The helical site on Alba, an archaeal DNA/RNA-binding protein, poses a mixed chemical problem. Methionine, valine and leucine side chains lie beside lysines, carboxylates and amides, so an antibody Fv must cover nonpolar surface without stranding the polar groups next to it. All structures and binding effects described here are computed, and none is measured.

Target sequence: MTDTPIRNQQHNEKFKSETNEIFIGNKPFMKYVVASLMQLQKQENKEAVIKARGKFISRAVDIAEVTKKKLKETDNLELKEEIKIGTDSFKNTEGKDINVSTIDILLRKQ

Starting Fv: VH: QVQLQESGPGLVKPSETLSLTCTVSGFSVSSYASHWVRQAPGKGLEWLGVITTKGSTSYNTPFTSRLTISVDTSKNQFSLKLSSVTAADTAVYYCARETFRSLAHWGQGTLVTVSS VL: EIVLTQSPDFQSVTPKEKVTITCRASQSVYGLLHWYQQKPDQSPKLLIKHASTLVSGIPSRFSGSGSGTDFTLTINSLEAEDAATYYCQQLLFTTSTFGQGTKLEIK

In silico complex, binder last:
């Protein structure tokens, strides 16, 4: 028996715009770009963190690059990137080890 | 302090080219995207176009064949040329600076009348 | 093109009343929707950026809400100086549009 909904909570957290972390999932691409922009426009925030796992990793890279390009083109804002990769590990209901790759892309204001 | 000021002829004849300049101070014109917006008398705001920090332009669709926006970094200015004008192009023309995808800084506007 | 439709076109209001102006987008602009105030013979002034962020120096009686396609500008306890025309604007992609405007007058 697989624990089918085990990552729904993490997926929902990817969409919270009230923190500087943006969790990438199935929502429209531009929603994540706008969320990143909204975090970076706040004077108190030094960075936005774009987070993804598994099949969403390439999407996270695309979102980070579009955000960087747009702000450079409109505000001459140079964002520094720090990229961290990793693995989330857990057991399904059958006791099997499940590993999924992760990425954190930190976009920092100078 | 950030300031923008439009300048140019207030009267342009039909079929000629409307030419305006926005002089900016308190920032470099090359550091922010720059916009032109107009307002016909008694009417609403109409977005015309933008020039990015890299010099790329995007224009409102009805104007793509007639509108040119350019920048002169040595004078800290950006400009608008609108060709083949008609009476419908009579408006107050504003320049504005983009910051984080909103237009927080505007010039005072200049009226251009298209008349014989 | 993203069309912004404001409602109402015109409203005559009594001081101290609550005023609500709406802006509907023809497609999602997510949160990149801004509100401007324009008084006669003046340049537009940015009031609310990114749907709900109050611009520094703007009175707290102004507020914005909404996301996606439906947005609202609210003036709690209208002042006489708020008589003006109000515009919404989207700047999502490479081009921008304004709503047609809402004129507020004081009774």
């Amino acid at each position: 028996m697989t624990d089918t909904p085990i990552r729904n909570q993490q997926h929902n957290e990817k969409f919270k715009s009230e923190t500087n972390e943006i969790f990438i999932g199935n929502k429209p691409f531009m929603k994540y770009v706008v969320a990143s922009l909204m975090q970076l426009q706040k004077q108190e925030n030094k960075e936005a963190v774009i987070k993804a796992r598994g099949k969403f990793i390439s999407r996270a890279v695309d979102i980070a690059e579009v955000t960087k390009k747009k702000l450079k083109e409109t505000d001459n804002l140079e964002l520094k990137e720090e990229i961290k990769i990793g693995t989330d590990s857990f057991k399904n209901t059958e006791g099997k080890d499940i590993n999924v790759s992760t990425i954190d892309i930190l976009l920092r204001k100078q | 302090q950030v300031q923008l000021q439009e300048s140019g002829p207030g009267l342009v004849k039909p079929s000629e080219t409307l030419s305006l300049t926005c002089t900016v101070s308190g920032f470099s014109v090359s550091s922010y995207a720059s916009h032109w917006v107009r307002q016909a008398p008694g009417k609403g705001l109409e977005w015309l176009g933008v020039i990015t920090t890299k010099g790329s332009t995007s224009y409102n669709t009805p104007f793509t064949s007639r509108l040119t926006i350019s920048v002169d970094t040595s004078k800290n200015q950006f400009s608008l040329k609108l060709s083949s004008v008609t009476a419908a192009d009579t408006a107050v023309y504003y320049c504005a600076r983009e910051t984080f995808r909103s237009l927080a800084h505007w010039g005072q506007g200049t009226l251009v009348t298209v008349s014989s | 093109e993203i069309v912004l439709t404001q409602s109402p076109d015109f409203q005559s209001v009594t001081p101290k009343e609550k005023v609500t102006i709406t802006c509907r987008a023809s497609q999602s602009v997510y949160g990149l929707l801004h509100w401007y105030q324009q008084k006669p013979d003046q340049s537009p002034k940015l009031l609310i950026k990114h749907a709900s962020t109050l611009v520094s120096g703007i009175p707290s009686r102004f507020s914005g809400s909404g996301s996606g396609t439906d947005f609202t500008l609210t003036i709690n306890s209208l002042e006489a100086e708020d008589a003006a025309t109000y515009y919404c604007q989207q700047l999502l992609f490479t081009t921008s549009t304004f709503g047609q405007g809402t004129k507020l007058e004081i009774k």

The prefixes H: and L: mark the binder's heavy and light chains, and target residues have no prefix. Numbering runs sequentially along each chain rather than following an antibody scheme. Substitutions are made on the working design, the best so far.

In the starting Fv, CDR-H1 and CDR-H2 hydrogen-bond to the target backbone between Lys72 and Asn76, where a helix ends. H:Phe100 rests against Leu40, Gln41, Leu71 and Leu77, while the light chain covers Met30, Val34 and Met38.

## Design 1

With H:T52Y/H:F100M, the modelled interface deteriorates sharply. Originally, H:Thr52 in CDR-H2 lies against Glu73, and H:Phe100 in CDR-H3 meets the leucine cluster. The variant cannot be placed reliably, so crowding by tyrosine and loss of aromatic packing are only possible explanations.

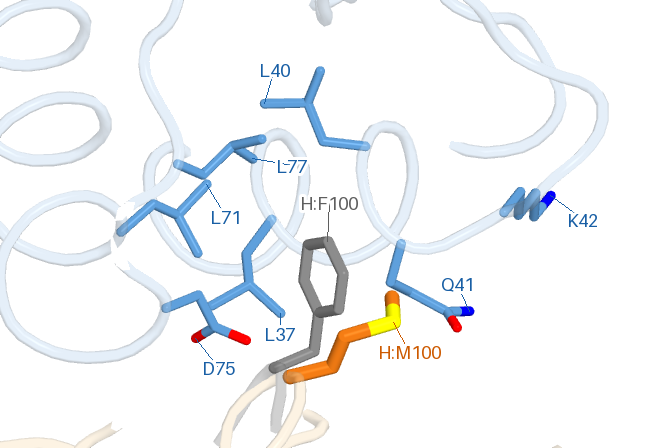
H:F100M overlaid on the earlier pose near Leu40, Gln41, Leu71 and Leu77, with the old side chain gray, the new one orange and target residues blue. The close-ups each come from a single predicted structure, whose polar contacts are dashed; the text counts only contacts that most of the models share.

## Design 2

H:R101E/L:F93L is a far poorer predicted binder. H:Arg101 in CDR-H3 sits near the like-charged Lys70, and L:Phe93 in CDR-L3 contacts Met30. Charge reversal looks attractive on chemical grounds, but the variant has no dependable binding geometry from which to explain the result.

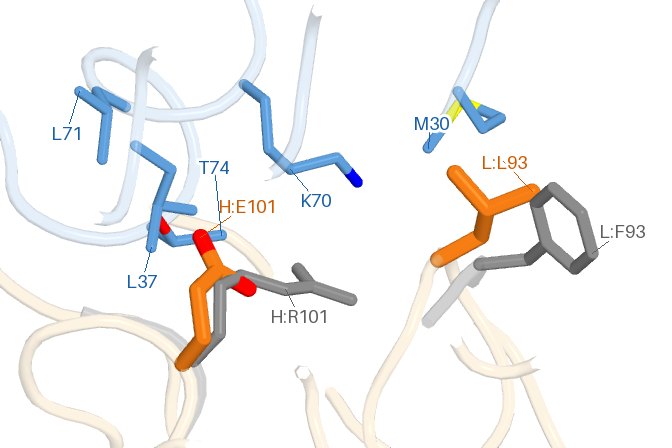
H:R101E/L:F93L overlaid on the earlier pose, with Met30, Leu37, Lys70 and Thr74.

## Design 3

H:E98H/L:Y30I makes the modelled interface deteriorate greatly. In CDR-H3, histidine keeps the contact with Thr74 and removes a negative charge near Asp75. In CDR-L1, isoleucine retains Lys31 and Val34 but loses the tyrosine's reach to Pro28 and Met30. CDR-H2 also loses some packing, so reduced coverage may outweigh any electrostatic relief.

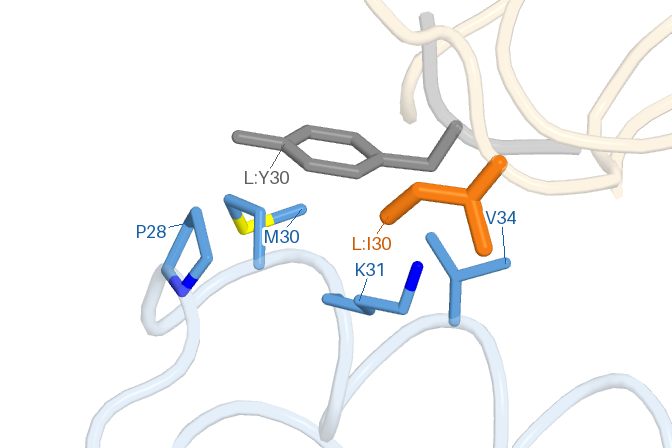
L:Y30I beside Pro28, Met30, Lys31 and Val34.

## Design 4

H:S31H/L:Y30L gives a poorer predicted binder. H:His31 in CDR-H1 preserves the backbone hydrogen bond to Asn76 and adds packing there. L:Leu30 holds Met30, Lys31 and Val34 but not Pro28, and CDR-H2 again loses packing on Glu73 and Thr74. An aliphatic side chain may replace the broad tyrosine ring imperfectly.

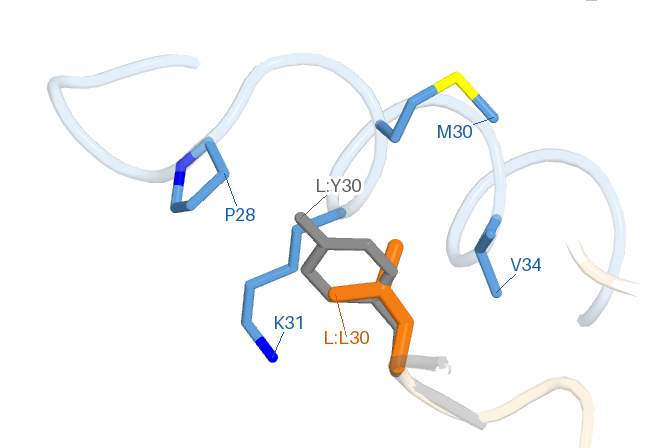
L:Y30L with Pro28, Met30, Lys31 and Val34.

## Design 5

After H:S31Y/H:T99I, the modelled interface deteriorates severely. H:Ser31 bonds to Asn76 through its backbone, and H:Thr99 in CDR-H3 only grazes Asp75. Both replacements add bulk beside polar residues, but the variant's placement is too uncertain to establish a cause.

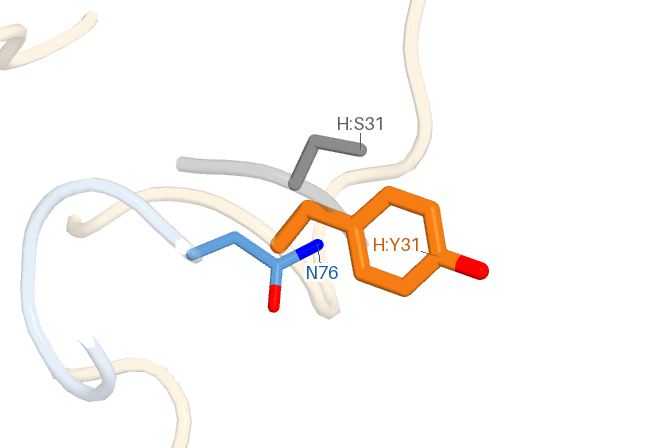
H:S31Y next to Asn76.

## Design 6

H:Y32N/H:K54T improves the modelled interface and becomes the working design. In CDR-H1, tyrosine's packing against Asp75 gives way to faint asparagine contacts with Thr74 and Asp75. In CDR-H2, threonine largely withdraws from Glu73, which the lysine contacted. H:Arg101 gains packing against Thr74, but the contacts do not clearly explain the gain.

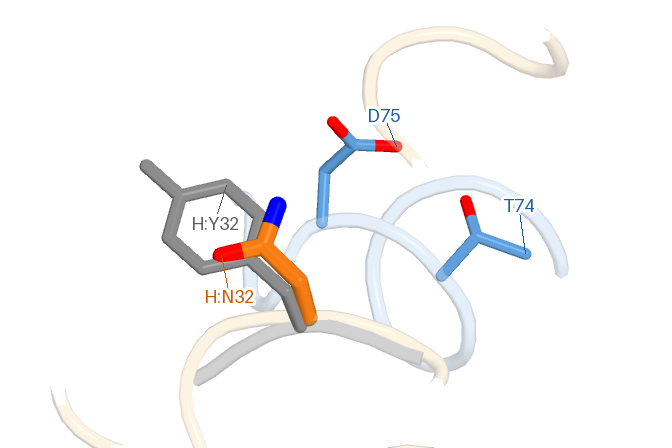
H:Y32N near Thr74 and Asp75.

## Design 7

H:N32L/H:A33S yields a much poorer predicted binder. Leucine packs against Asp75, which asparagine only brushed. H:Ser33 keeps the backbone hydrogen bond to Thr74 but loses alanine's packing, and the bond from H:Ser31 to Asn76 disappears. Plausibly, the pair puts hydrocarbon against a carboxylate and a hydroxyl where a methyl fits better.

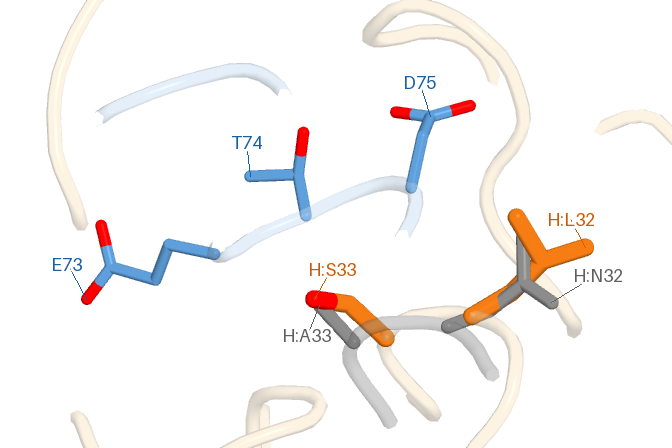
H:N32L/H:A33S beside Glu73, Thr74 and Asp75.

## Design 8

H:R101Q/L:T94Y is a better predicted binder, and both substitutions are carried forward. Glutamine keeps arginine's packing against Leu37 and Lys70, hydrogen-bonds to Thr74 and removes the positive charge near Lys70. L:Tyr94 in CDR-L3 just reaches Lys69 and Glu73, whereas threonine had no persistent contact. L:Thr53 also gains a bond to Gln41, and the charge of H:Glu98 no longer lies close to Asp75. Reduced repulsion probably helps, though neither substitution is tested alone.

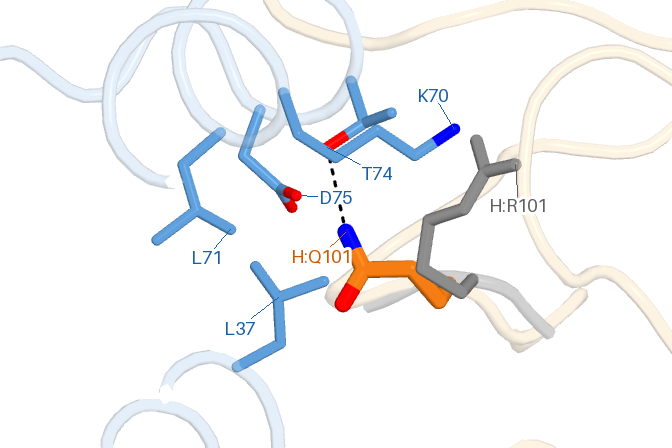
H:R101Q among Leu37, Lys70, Leu71, Thr74 and Asp75.

## Design 9

H:N32Y/H:T99S leaves predicted binding about the same, and the working design stands. The restored tyrosine packs against Asp75, and serine turns threonine's marginal contact with that residue into a hydrogen bond. Losing the bond between L:Thr53 and Gln41 may offset these gains.

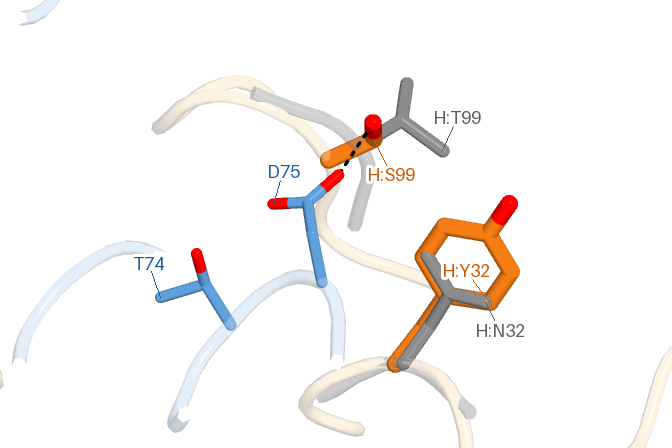
H:N32Y/H:T99S with Thr74 and Asp75.

## Design 10

With H:Q101L/L:T53E, the modelled interface deteriorates. Leucine still meets Leu37 and Lys70 but cannot reproduce glutamine's hydrogen bond to Thr74. In CDR-L2, glutamate bonds to Gln41 as threonine did, while L:Lys49 loses its bond to Gln41 and H:Ser31 its bond to Asn76. The thinner polar network is a likely cause.

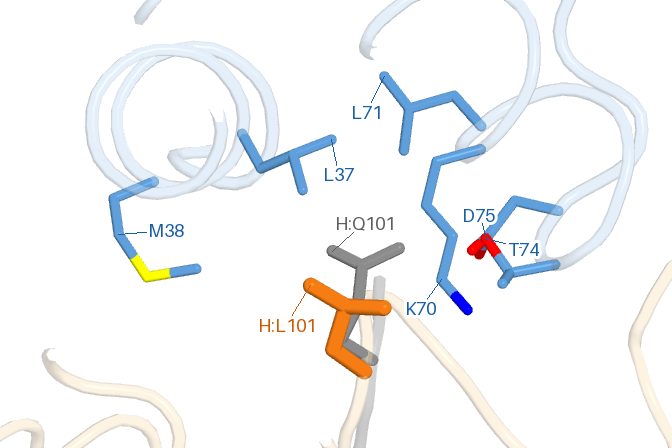
H:Q101L near Leu37, Met38, Lys70 and Thr74.

## Design 11

H:T99A/L:T53Q is an equivalent predicted binder and is not retained. Alanine skims Asp75 just as threonine does, and glutamine maintains the hydrogen bond to Gln41. H:Phe100 gains contact with Asp75 while H:Ser31 loses its bond to Asn76, suggesting a roughly even exchange.

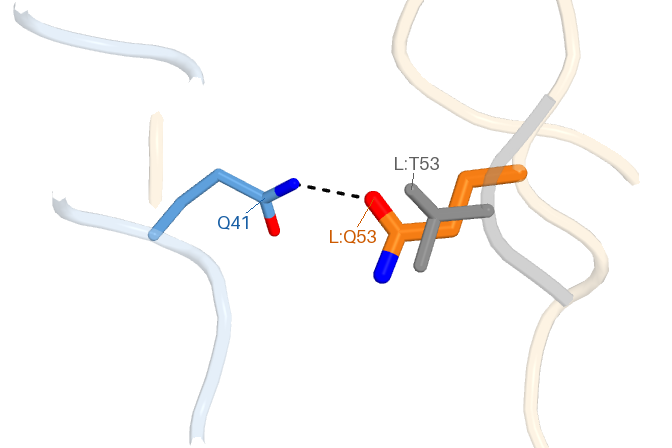
L:T53Q beside Gln41.

## Design 12

H:S31N/L:F93D leaves the modelled interface about as good, so the working design stays. H:Asn31 packs against Asn76 and hydrogen-bonds to it, replacing serine's backbone-to-backbone bond. L:Asp93 gives up phenylalanine's packing against Met30, Val33, Val66 and Lys70 and its backbone bond to Lys70, which it now scarcely reaches. Either the asparagine compensates or the ring matters less than its contacts suggest.

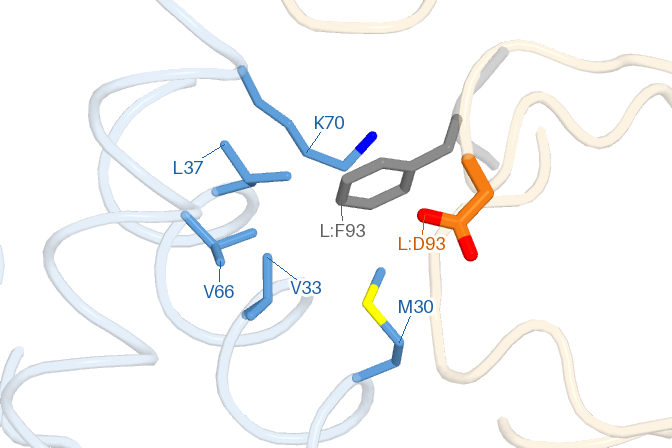
L:F93D with Met30, Val33, Leu37, Val66 and Lys70.

## Design 13

H:T52F/L:Y30I produces a poorer predicted binder. Phenylalanine adds Thr74 to threonine's contact with Glu73, and isoleucine meets Met30, Lys31 and Val34 as tyrosine does. Elsewhere, L:Thr53 loses Gln41 and L:Phe93 loses Val66. The local contacts explain little, although designs 1, 3 and 4 also fare poorly with an aromatic at H:52 or an aliphatic at L:30.

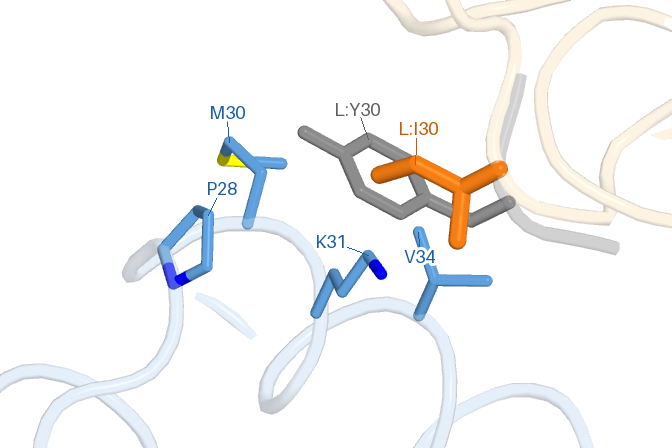
L:Y30I near Pro28, Met30, Lys31 and Val34.

## Design 14

Under H:F100H/L:L92Q, the modelled interface deteriorates. Histidine keeps the Gln41 contact and the backbone bond to Asp75 but loses Leu71 and Leu77, suggesting that a polar ring suits these leucines less well. In CDR-L3, glutamine loses leucine's slight contact with Val34, and the bond from L:Thr53 to Gln41 also goes.

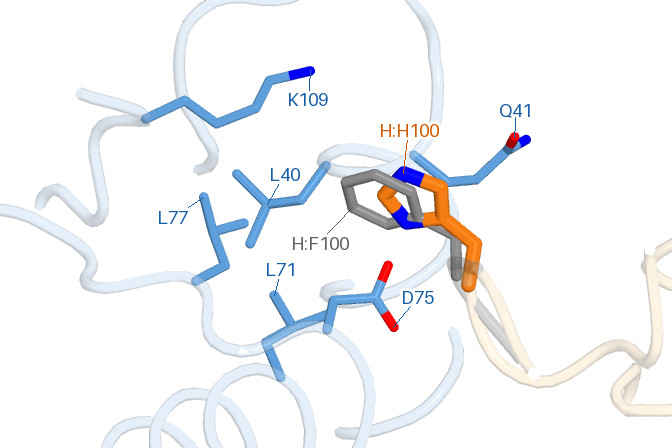
H:F100H among Leu40, Gln41, Leu71, Asp75 and Leu77.

## Design 15

H:S31F/L:L92V is a poorer predicted binder. Phenylalanine keeps serine's backbone bond to Asn76 but adds no packing. Valine falls short of Met30 and Val34, which leucine brushes, and neighbouring L:Phe93 loses packing against Val66 and Lys70. An unpartnered ring and a shifted CDR-L3 could both contribute.

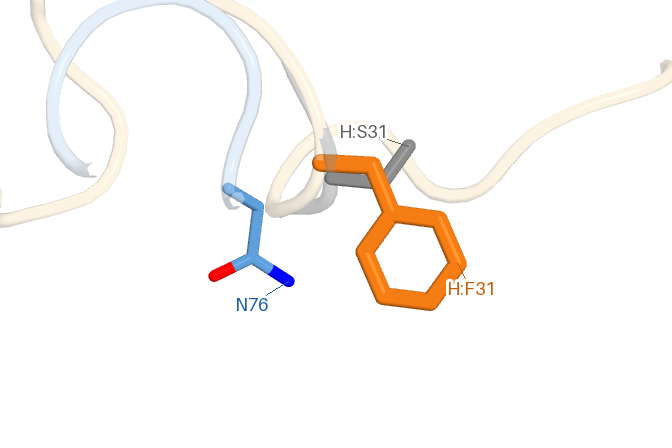
H:S31F next to Asn76.

## Design 16

H:Q101L/L:K49T causes the modelled interface to deteriorate. Leucine packs against Leu37, Lys70 and Thr74 but again forfeits the Thr74 hydrogen bond. At framework position L:49, threonine loses lysine's bond to Gln41, and the bonds from L:Thr53 and H:Ser31 also vanish. Nonpolar contact seems not to repay these polar losses.

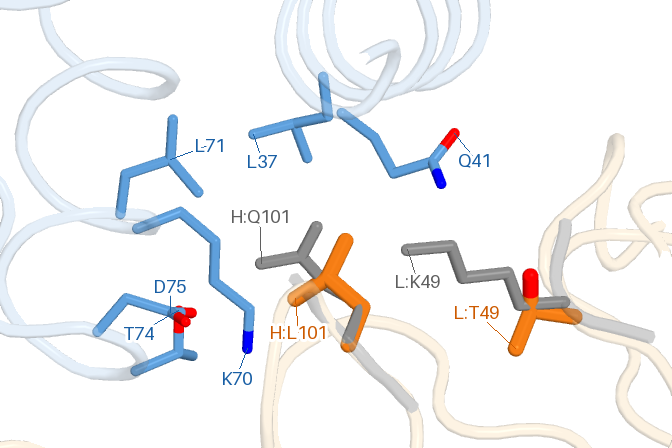
H:Q101L/L:K49T with Leu37, Gln41, Lys70 and Thr74.

## Design 17

With H:T52I/H:E98N, the modelled interface improves, and the pair is kept. Isoleucine preserves threonine's contact with Glu73. Asparagine hydrogen-bonds to the backbone of Thr74, where glutamate only packed, and a neutral amide plausibly suits this acidic helix end. H:Phe100 gains Leu37 and Asp75, and H:Gln101 shifts its packing from Lys70 to Thr74. These changes apparently outweigh the lost bonds from H:Ser31 to Asn76 and L:Thr53 to Gln41.

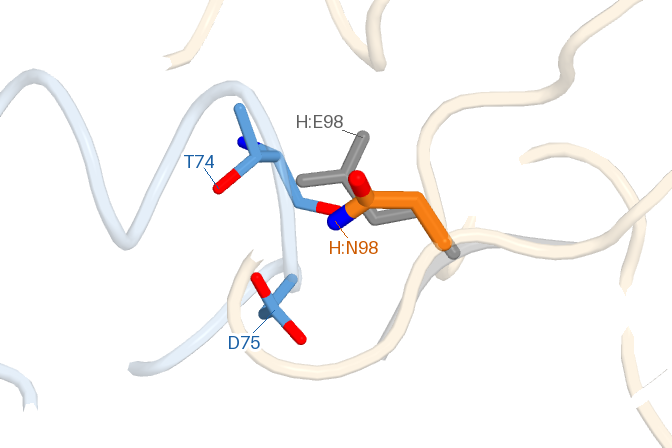
H:E98N beside Thr74 and Asp75.

## What the predictions favor

Design 17 is the best overall and a far better predicted binder than the starting Fv. It carries H:Y32N/H:T52I/H:K54T/H:E98N/H:R101Q/L:T94Y.

Final Fv: VH: QVQLQESGPGLVKPSETLSLTCTVSGFSVSSNASHWVRQAPGKGLEWLGVIITTGSTSYNTPFTSRLTISVDTSKNQFSLKLSSVTAADTAVYYCARNTFQSLAHWGQGTLVTVSS VL: EIVLTQSPDFQSVTPKEKVTITCRASQSVYGLLHWYQQKPDQSPKLLIKHASTLVSGIPSRFSGSGSGTDFTLTINSLEAEDAATYYCQQLLFYTSTFGQGTKLEIK

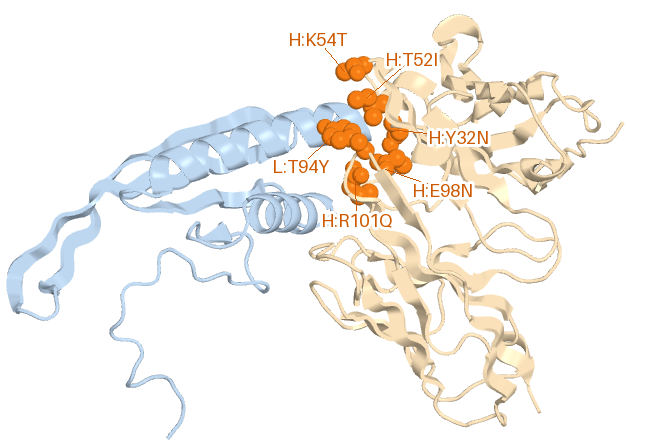
The final complex, with the target pale blue, the binder pale orange and side chains that differ from the start as orange spheres.

Because substitutions come in pairs, preferences at single positions remain inferences. Around Lys70 to Asp75, the predictions favor neutral hydrogen-bonding side chains: H:Thr53 for the Lys72 and Glu73 backbone, and H:Asn98 and H:Gln101 for Thr74. A small H:Ala33 and a branched H:Ile52 pack alongside, while L:Tyr94 now lies against Lys70 and bonds to Glu73.

On the nonpolar surface, they favor aromatic rings, with H:Phe100 against Leu37, Leu71 and Leu77, and L:Tyr30 over Met30 and Val34. L:Leu32 and L:His50 extend this cover, and L:Lys49 bonds to Gln41. L:Phe93 packs broadly but appears replaceable in at least one pairing.

The changes to avoid are those seen only in poorer predicted binders: rings at H:31 or H:52, aliphatic replacements for L:Tyr30, methionine or histidine at H:100, leucine or glutamate at H:101, leucine at H:32 together with serine at H:33, and replacement of L:Lys49 or L:Leu92.